# Reading a minibinder interface with a Barstar family protein

Target, a Barstar family protein from Betaproteobacteria: MSAMSQKLQKLLAEPRFAGIYHLPHSDRKALKQATQALRYGWLQADLEGLREIAPALAKLGGDLRLPDWYGANYDALADCLTDLAWNDAPGYVLLVAGADALHAHDETAFATLNEVFAQVVDHWREAGVPFWVFYDLRADGLATLPTLAAG

Starting minibinder, 69 residues: MSEEEMEKEAREMFRKVFDGLPEDAKRHGGGVRLDLSLVDVAEKFPDLDKDKVYEVAKEFRAEVLKLYQ

Predicted starting complex, target first:
Amino acid sequence: MSAMSQKLQKLLAEPRFAGIYHLPHSDRKALKQATQALRYGWLQADLEGLREIAPALAKLGGDLRLPDWYGANYDALADCLTDLAWNDAPGYVLLVAGADALHAHDETAFATLNEVFAQVVDHWREAGVPFWVFYDLRADGLATLPTLAAG
Amino acid sequence: MSEEEMEKEAREMFRKVFDGLPEDAKRHGGGVRLDLSLVDVAEKFPDLDKDKVYEVAKEFRAEVLKLYQ
Repeated sequence: MSAMSQKLQKLLAEPRFAGIYHLPHSDRKALKQATQALRYGWLQADLEGLREIAPALAKLGGDLRLPDWYGANYDALADCLTDLAWNDAPGYVLLVAGADALHAHDETAFATLNEVFAQVVDHWREAGVPFWVFYDLRADGLATLPTLAAG
Repeated sequence: MSEEEMEKEAREMFRKVFDGLPEDAKRHGGGVRLDLSLVDVAEKFPDLDKDKVYEVAKEFRAEVLKLYQ
């Protein structure tokens, strides 16, 4: 287990710090290793290239293996992620990759998605269960191009 | 050490970590690499309330994010 994975494991084990965080792409392996070491539920979705919320909500349903009653809307997402009866665990880590396009093209929808995730985090915190959300930072974004200066 | 002194030390620890991060990470407020300091601060100052440690980190991140928009 790498030094980064050991540090992440210590962080993930503290329920008071659970929340929504940004993850450099190079740290994805270490995060997964730390999650596995804690026997936390691993949830992963890839929104790469999706510019609109409707396809993003559909992708979340598939990637997270949400139940058949998931209607691909914000309320259904919150209901499924606060239930998780099919994935019982002492804590959860949700990795969301590729949300850059959604954020750039529909900032309001992205903000609402994060409000849903915050609601989920708070729900589980009240139950004493840490629910962590990590947004994967693009690896090529570390070599910043002029397009970042326009933002 | 007073609570105020521990909070000041915690903020200095967050600053030191943040200043050493690559520029891309700084544009996102340090990402999880800054938040790893929460554990280091909590271990160094076990008498400081963990909720307060979290609030100091949150305030620090809000300040540095203003620099990068």

Binder helix 3 lies against a largely nonpolar patch formed by target M4, L8, L11, F17 and Y21, with charged residues around the rim. Helix 2 reaches target H22, and helix 4 covers target F17. Target residues are always marked as such; all others belong to the binder.

Every structure and binding effect here is computed rather than measured, so read each as a prediction. The starting design is the first running best.

## The helix 3 face and its flanks

Q: Describe the change in predicted affinity resulting from R33S/Y54W.

A: Predicted affinity falls, and the binder's placement becomes uncertain. R33 normally packs against target M4 and forms a salt bridge with target D27, while Y54 rests on target F17. Serine cannot supply that charge, and tryptophan may be too bulky, but either could be responsible.

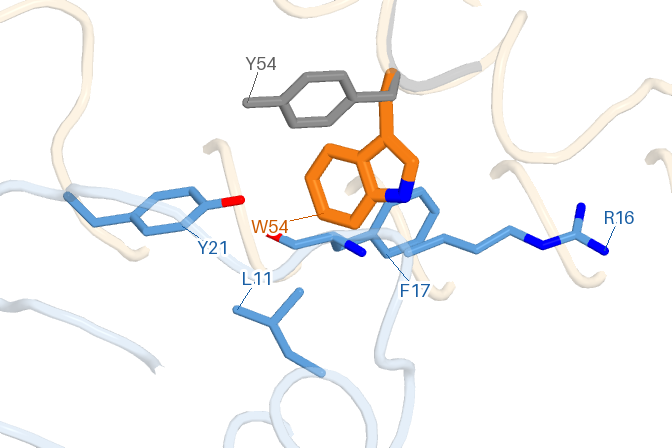
Y54W laid onto the earlier pose, with the old side chain gray, the new one orange, and target L11, R16, F17 and Y21 blue. These views use one predicted model apiece and draw its polar contacts as dashes; the discussion ignores those that don't recur across predictions.

Q: Does D24G compromise recognition of the target?

A: Yes, predicted recognition is compromised, and no reliable pose emerges. D24, in helix 2, has no steady target partner, so contacts do not explain this. Glycine's flexibility may loosen the helix.

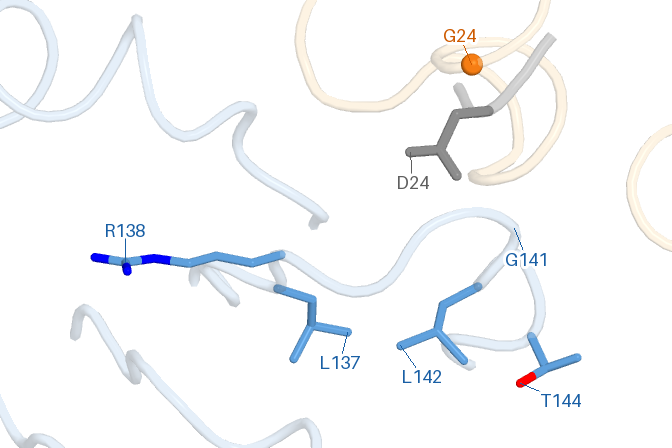
D24G with target L137, R138 and L142.

Q: True or false: L36K would cost the binder some of its binding to the target.

A: True, predicted binding weakens, leaving the complex poorly defined. L36 sits on helix 3 among target M4, K7, L8 and L11. Lysine probably brings a charge into this greasy pocket, close to the target's own lysine.

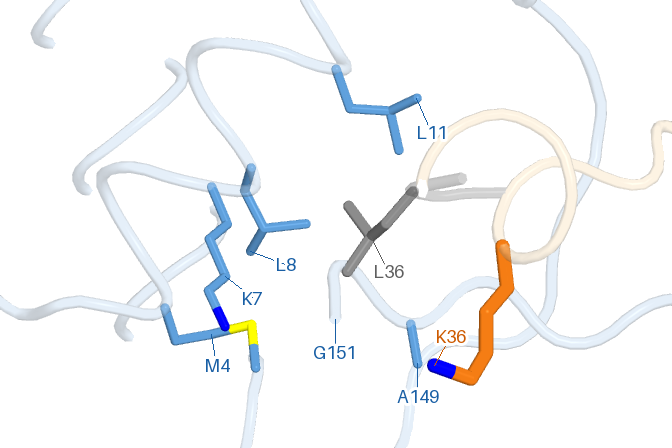
L36K with target M4, K7, L8 and L11.

Q: How does H28Y/Y54F compare with the running best in affinity?

A: It matches it closely in predicted affinity and is not carried forward. Y28 keeps the contact with target H22 and trades target L137 for L142. F54 stays on target F17 and adds target A149, while K50 leaves target F17. Keeping rings at both positions may preserve enough packing.

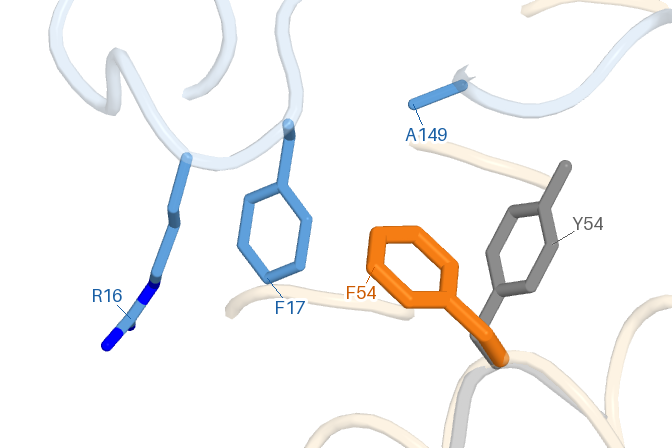
Y54F with target R16, F17 and A149, the old binder laid onto the new pose.

Q: Describe the change in predicted affinity resulting from L38R/E43D.

A: Predicted affinity falls sharply, with no dependable placement. On helix 3, L38 covers target L11 and F17, and E43 pairs with target K10. Arginine likely suits the nonpolar surface poorly, and the shorter aspartate may not reach the lysine. Their effects are not separated.

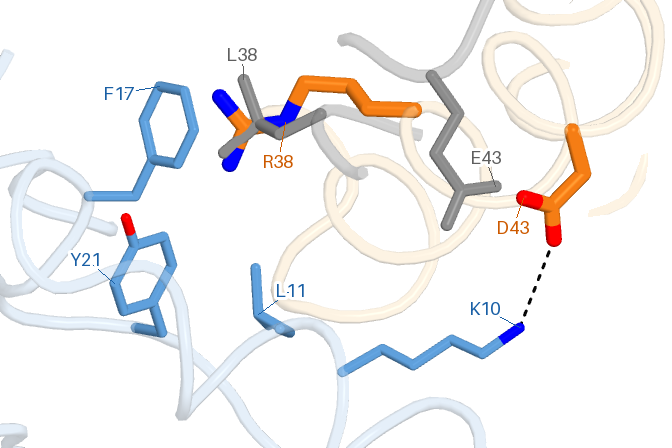
L38R/E43D with target K10, L11, F17 and Y21.

Q: Does D24W compromise recognition of the target?

A: Yes, modeled recognition suffers and the pose is uncertain, although D24 has no steady contact to lose. Since both tiny glycine and bulky tryptophan do worse, aspartate itself may matter, perhaps through helix stability or longer-range charge attraction.

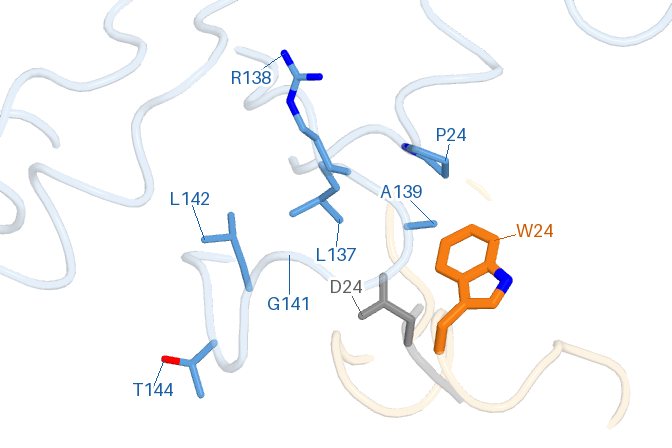
D24W with target P24, L137, R138 and L142.

## The charged rim

Q: True or false: E43Q/K50Y would cost the binder some binding.

A: False; predicted binding is about the same, and the running best stands. Q43 gives up the salt bridge to target K10. Y50, on helix 4, still lies against target R16 and F17 but loses the bridge to target E14, and D49 loses its bridge to target R16. These charge pairs may contribute little, or tyrosine packing may compensate.

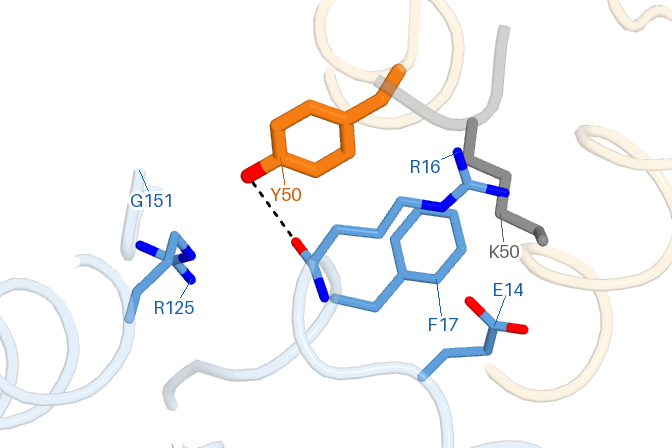
K50Y with target E14, R16 and F17.

Q: How does R33E/E43F compare with the running best in affinity?

A: It falls far short in predicted affinity and cannot be placed reliably. The mutations remove the charges that pair with target D27 and K10. E33 may also repel target D27, while F43 puts a nonpolar ring near a lysine. Neither mutation can be blamed alone.

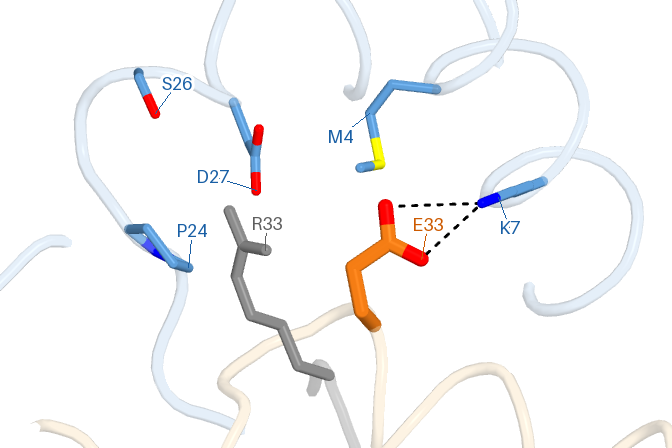
R33E with target M4, K7 and D27.

Q: Describe the change in predicted affinity resulting from H28A/R33L.

A: Predicted affinity falls, and the binding arrangement is unresolved. Alanine removes the ring that meets target H22 and L137, and leucine cannot form a salt bridge with target D27. Either loss could matter.

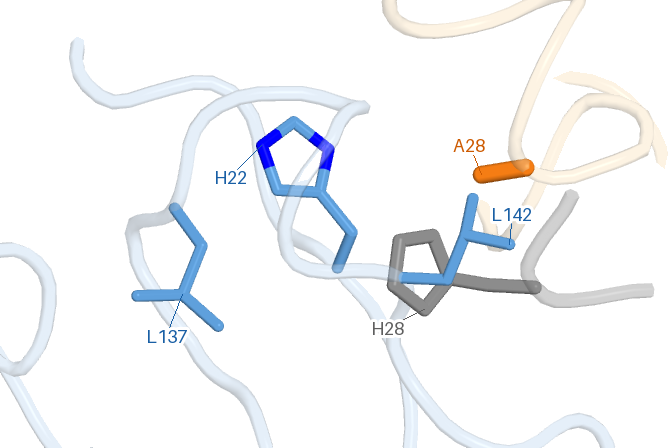
H28A with target H22, L137 and L142.

## Around target F17 and Y21

Q: Does D35A/V53I compromise recognition of the target?

A: No, predicted recognition improves greatly, and this design becomes the running best. On helix 3, D35 touches target Y21, whereas A35 also meets target L11. On helix 4, I53 keeps valine's contact with target F17. Elsewhere, R61 gains target L148 and V32 loses target L8.

Alanine plausibly avoids the cost of stripping water from a charge, while isoleucine may fill its space better. The credit belongs to the pair.

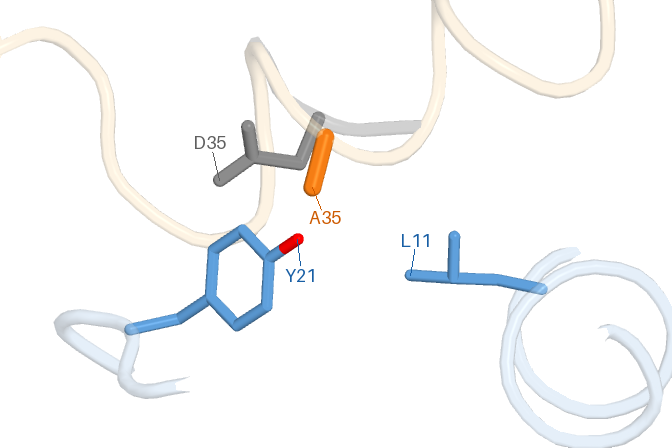
D35A with target L11 and Y21.

Q: True or false: Y54I would cost the binder some binding.

A: True, some predicted binding is lost. Y54 contacts target F17 and G151; I54 contacts target R16 and F17. V39 gains target F17, but I53 loses it, and the bridge from D49 to target R16 disappears. A branched side chain may organize this cluster less well than a flat ring.

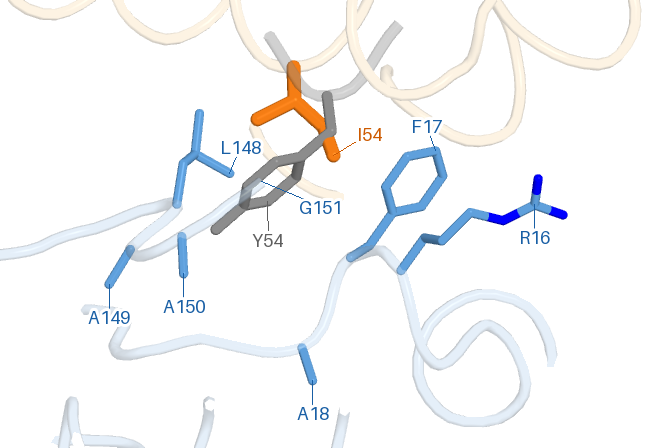
Y54I with target R16, F17, A18 and G151.

Q: How does D51E/L65F compare with the running best in affinity?

A: It falls far short in the prediction. Both positions lie on helix 4. D51 grazes target R16, whereas E51 has no steady partner; L65 has none, whereas F65 just brushes target L145. Meanwhile, target R16 loses its bridge to D49 and ends up near the like-charged K50. That repulsion may contribute, but the mutated residues' own contacts hardly explain so large a drop.

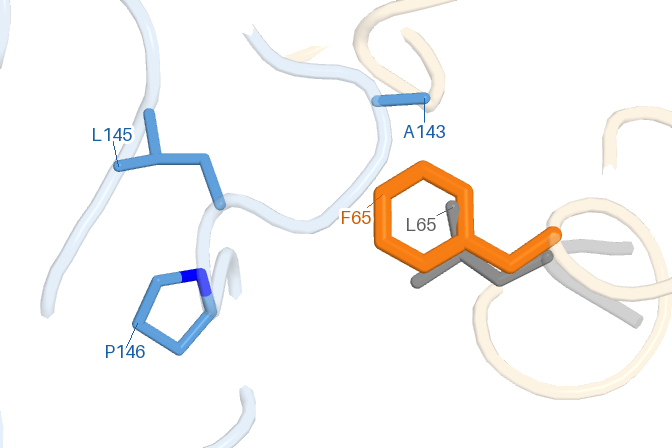
L65F with target A143, L145 and P146.

## Around target H22 and D27

Q: Describe the change in predicted affinity when H28A/R33L is added to the design carrying D35A/V53I.

A: Predicted affinity falls here too. A28 still touches target H22 and makes a backbone hydrogen bond to it, but histidine's hydrogen bond to the backbone of target A143 is gone. L33 loses both target M4 and D27. Farther away, L65 gains target T147 and R61 loses target L148. The lost polar interactions are a plausible cause.

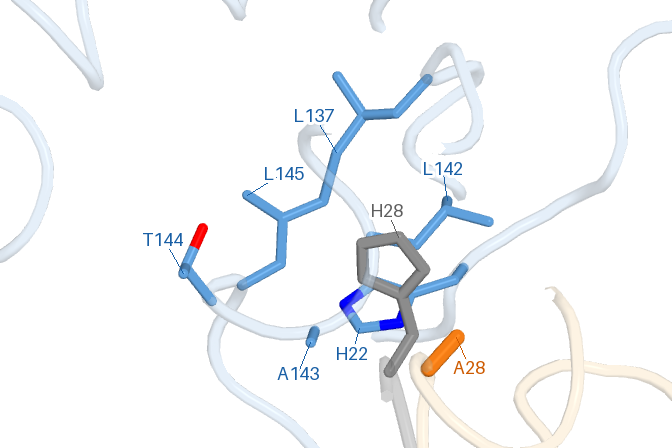
H28A with target H22, L137 and A143.

Q: Does R33T compromise recognition of the target?

A: Yes, predicted recognition is compromised. T33 holds neither target M4 nor D27, and R61 slips off target T147. This design isolates position 33, suggesting that arginine's reach and positive charge matter. That fits the poorer designs containing serine, glutamate or leucine there.

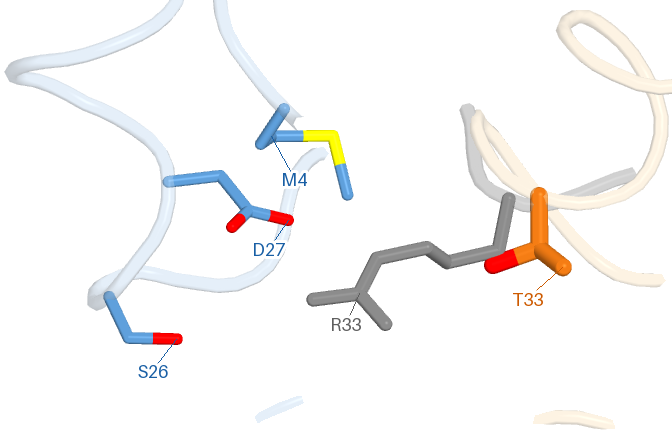
R33T with target M4, S26 and D27.

Q: True or false: H28S/L38H would cost the binder some binding.

A: True, and the predicted loss is large. S28 touches target H22 and L145 but lacks the hydrogen bond to target A143. H38 meets target F17, as leucine does, yet its polar ring may suit that surface less well. This agrees with the design containing L38R, though neither isolates position 38.

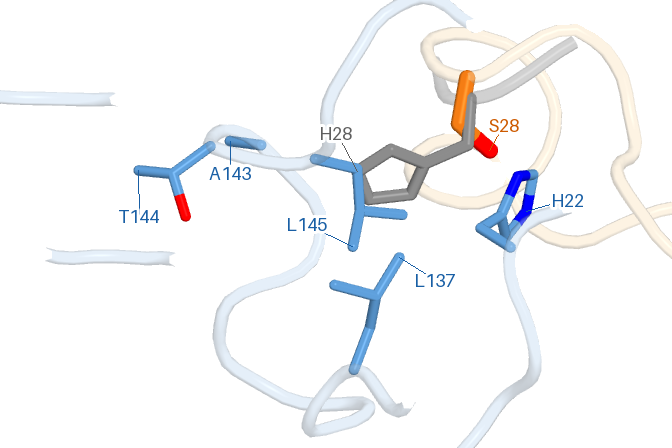
H28S with target H22, A143 and L145.

## The helix 4 face

Q: How does A57F compare with the running best in affinity?

A: It outperforms it in predicted affinity and becomes the running best. A57 only grazes target L148, whereas F57 packs against target Y21. L38 regains target L11, while K50 loses its bridge to target E14 and R61 its packing against target T147. The added aromatic contact appears to outweigh those losses.

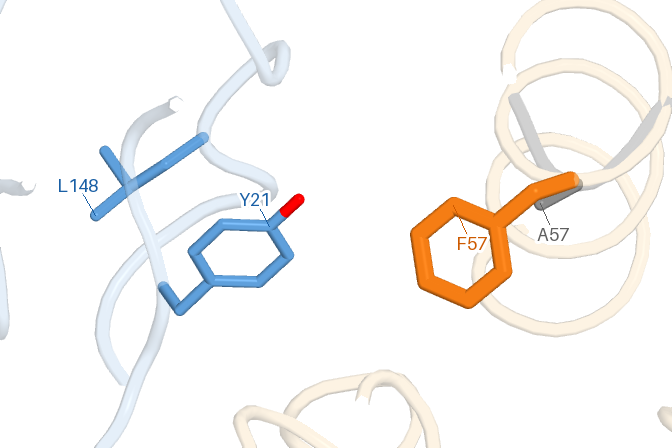
A57F with target Y21 and L148.

## The whole interface

The best design overall carries D35A/V53I/A57F and is predicted to bind far better than the start, with a confidently modeled interface.

Final sequence: MSEEEMEKEAREMFRKVFDGLPEDAKRHGGGVRLALSLVDVAEKFPDLDKDKIYEVFKEFRAEVLKLYQ

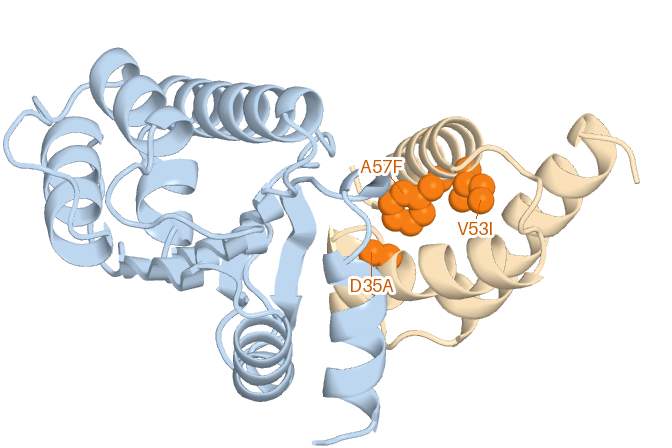
The final complex, with the target pale blue, the binder pale orange, and the side chains changed by D35A/V53I/A57F as orange spheres.

The predictions favor nonpolar coverage of target L11, F17 and Y21: leucines at binder positions 36 and 38, small A35 together with I53, and phenylalanine at 57. Position 54 appears to suit a tyrosine or phenylalanine ring, and in the final model Y54 also hydrogen-bonds to the backbone of target A18.

Beside this patch, they favor the long, positive R33 opposite target D27 and probably a ring at 28 against target H22, whose backbone pairs with that of V32. D24 is worth keeping despite its lack of steady contacts. The salt bridges from E43 and K50 look more negotiable.

The predictions argue against lysine at 36, short or uncharged replacements at 33, and isoleucine at 54. On the less direct evidence of paired mutations, they also disfavor charged or polar side chains at 38 and the combination D51E/L65F.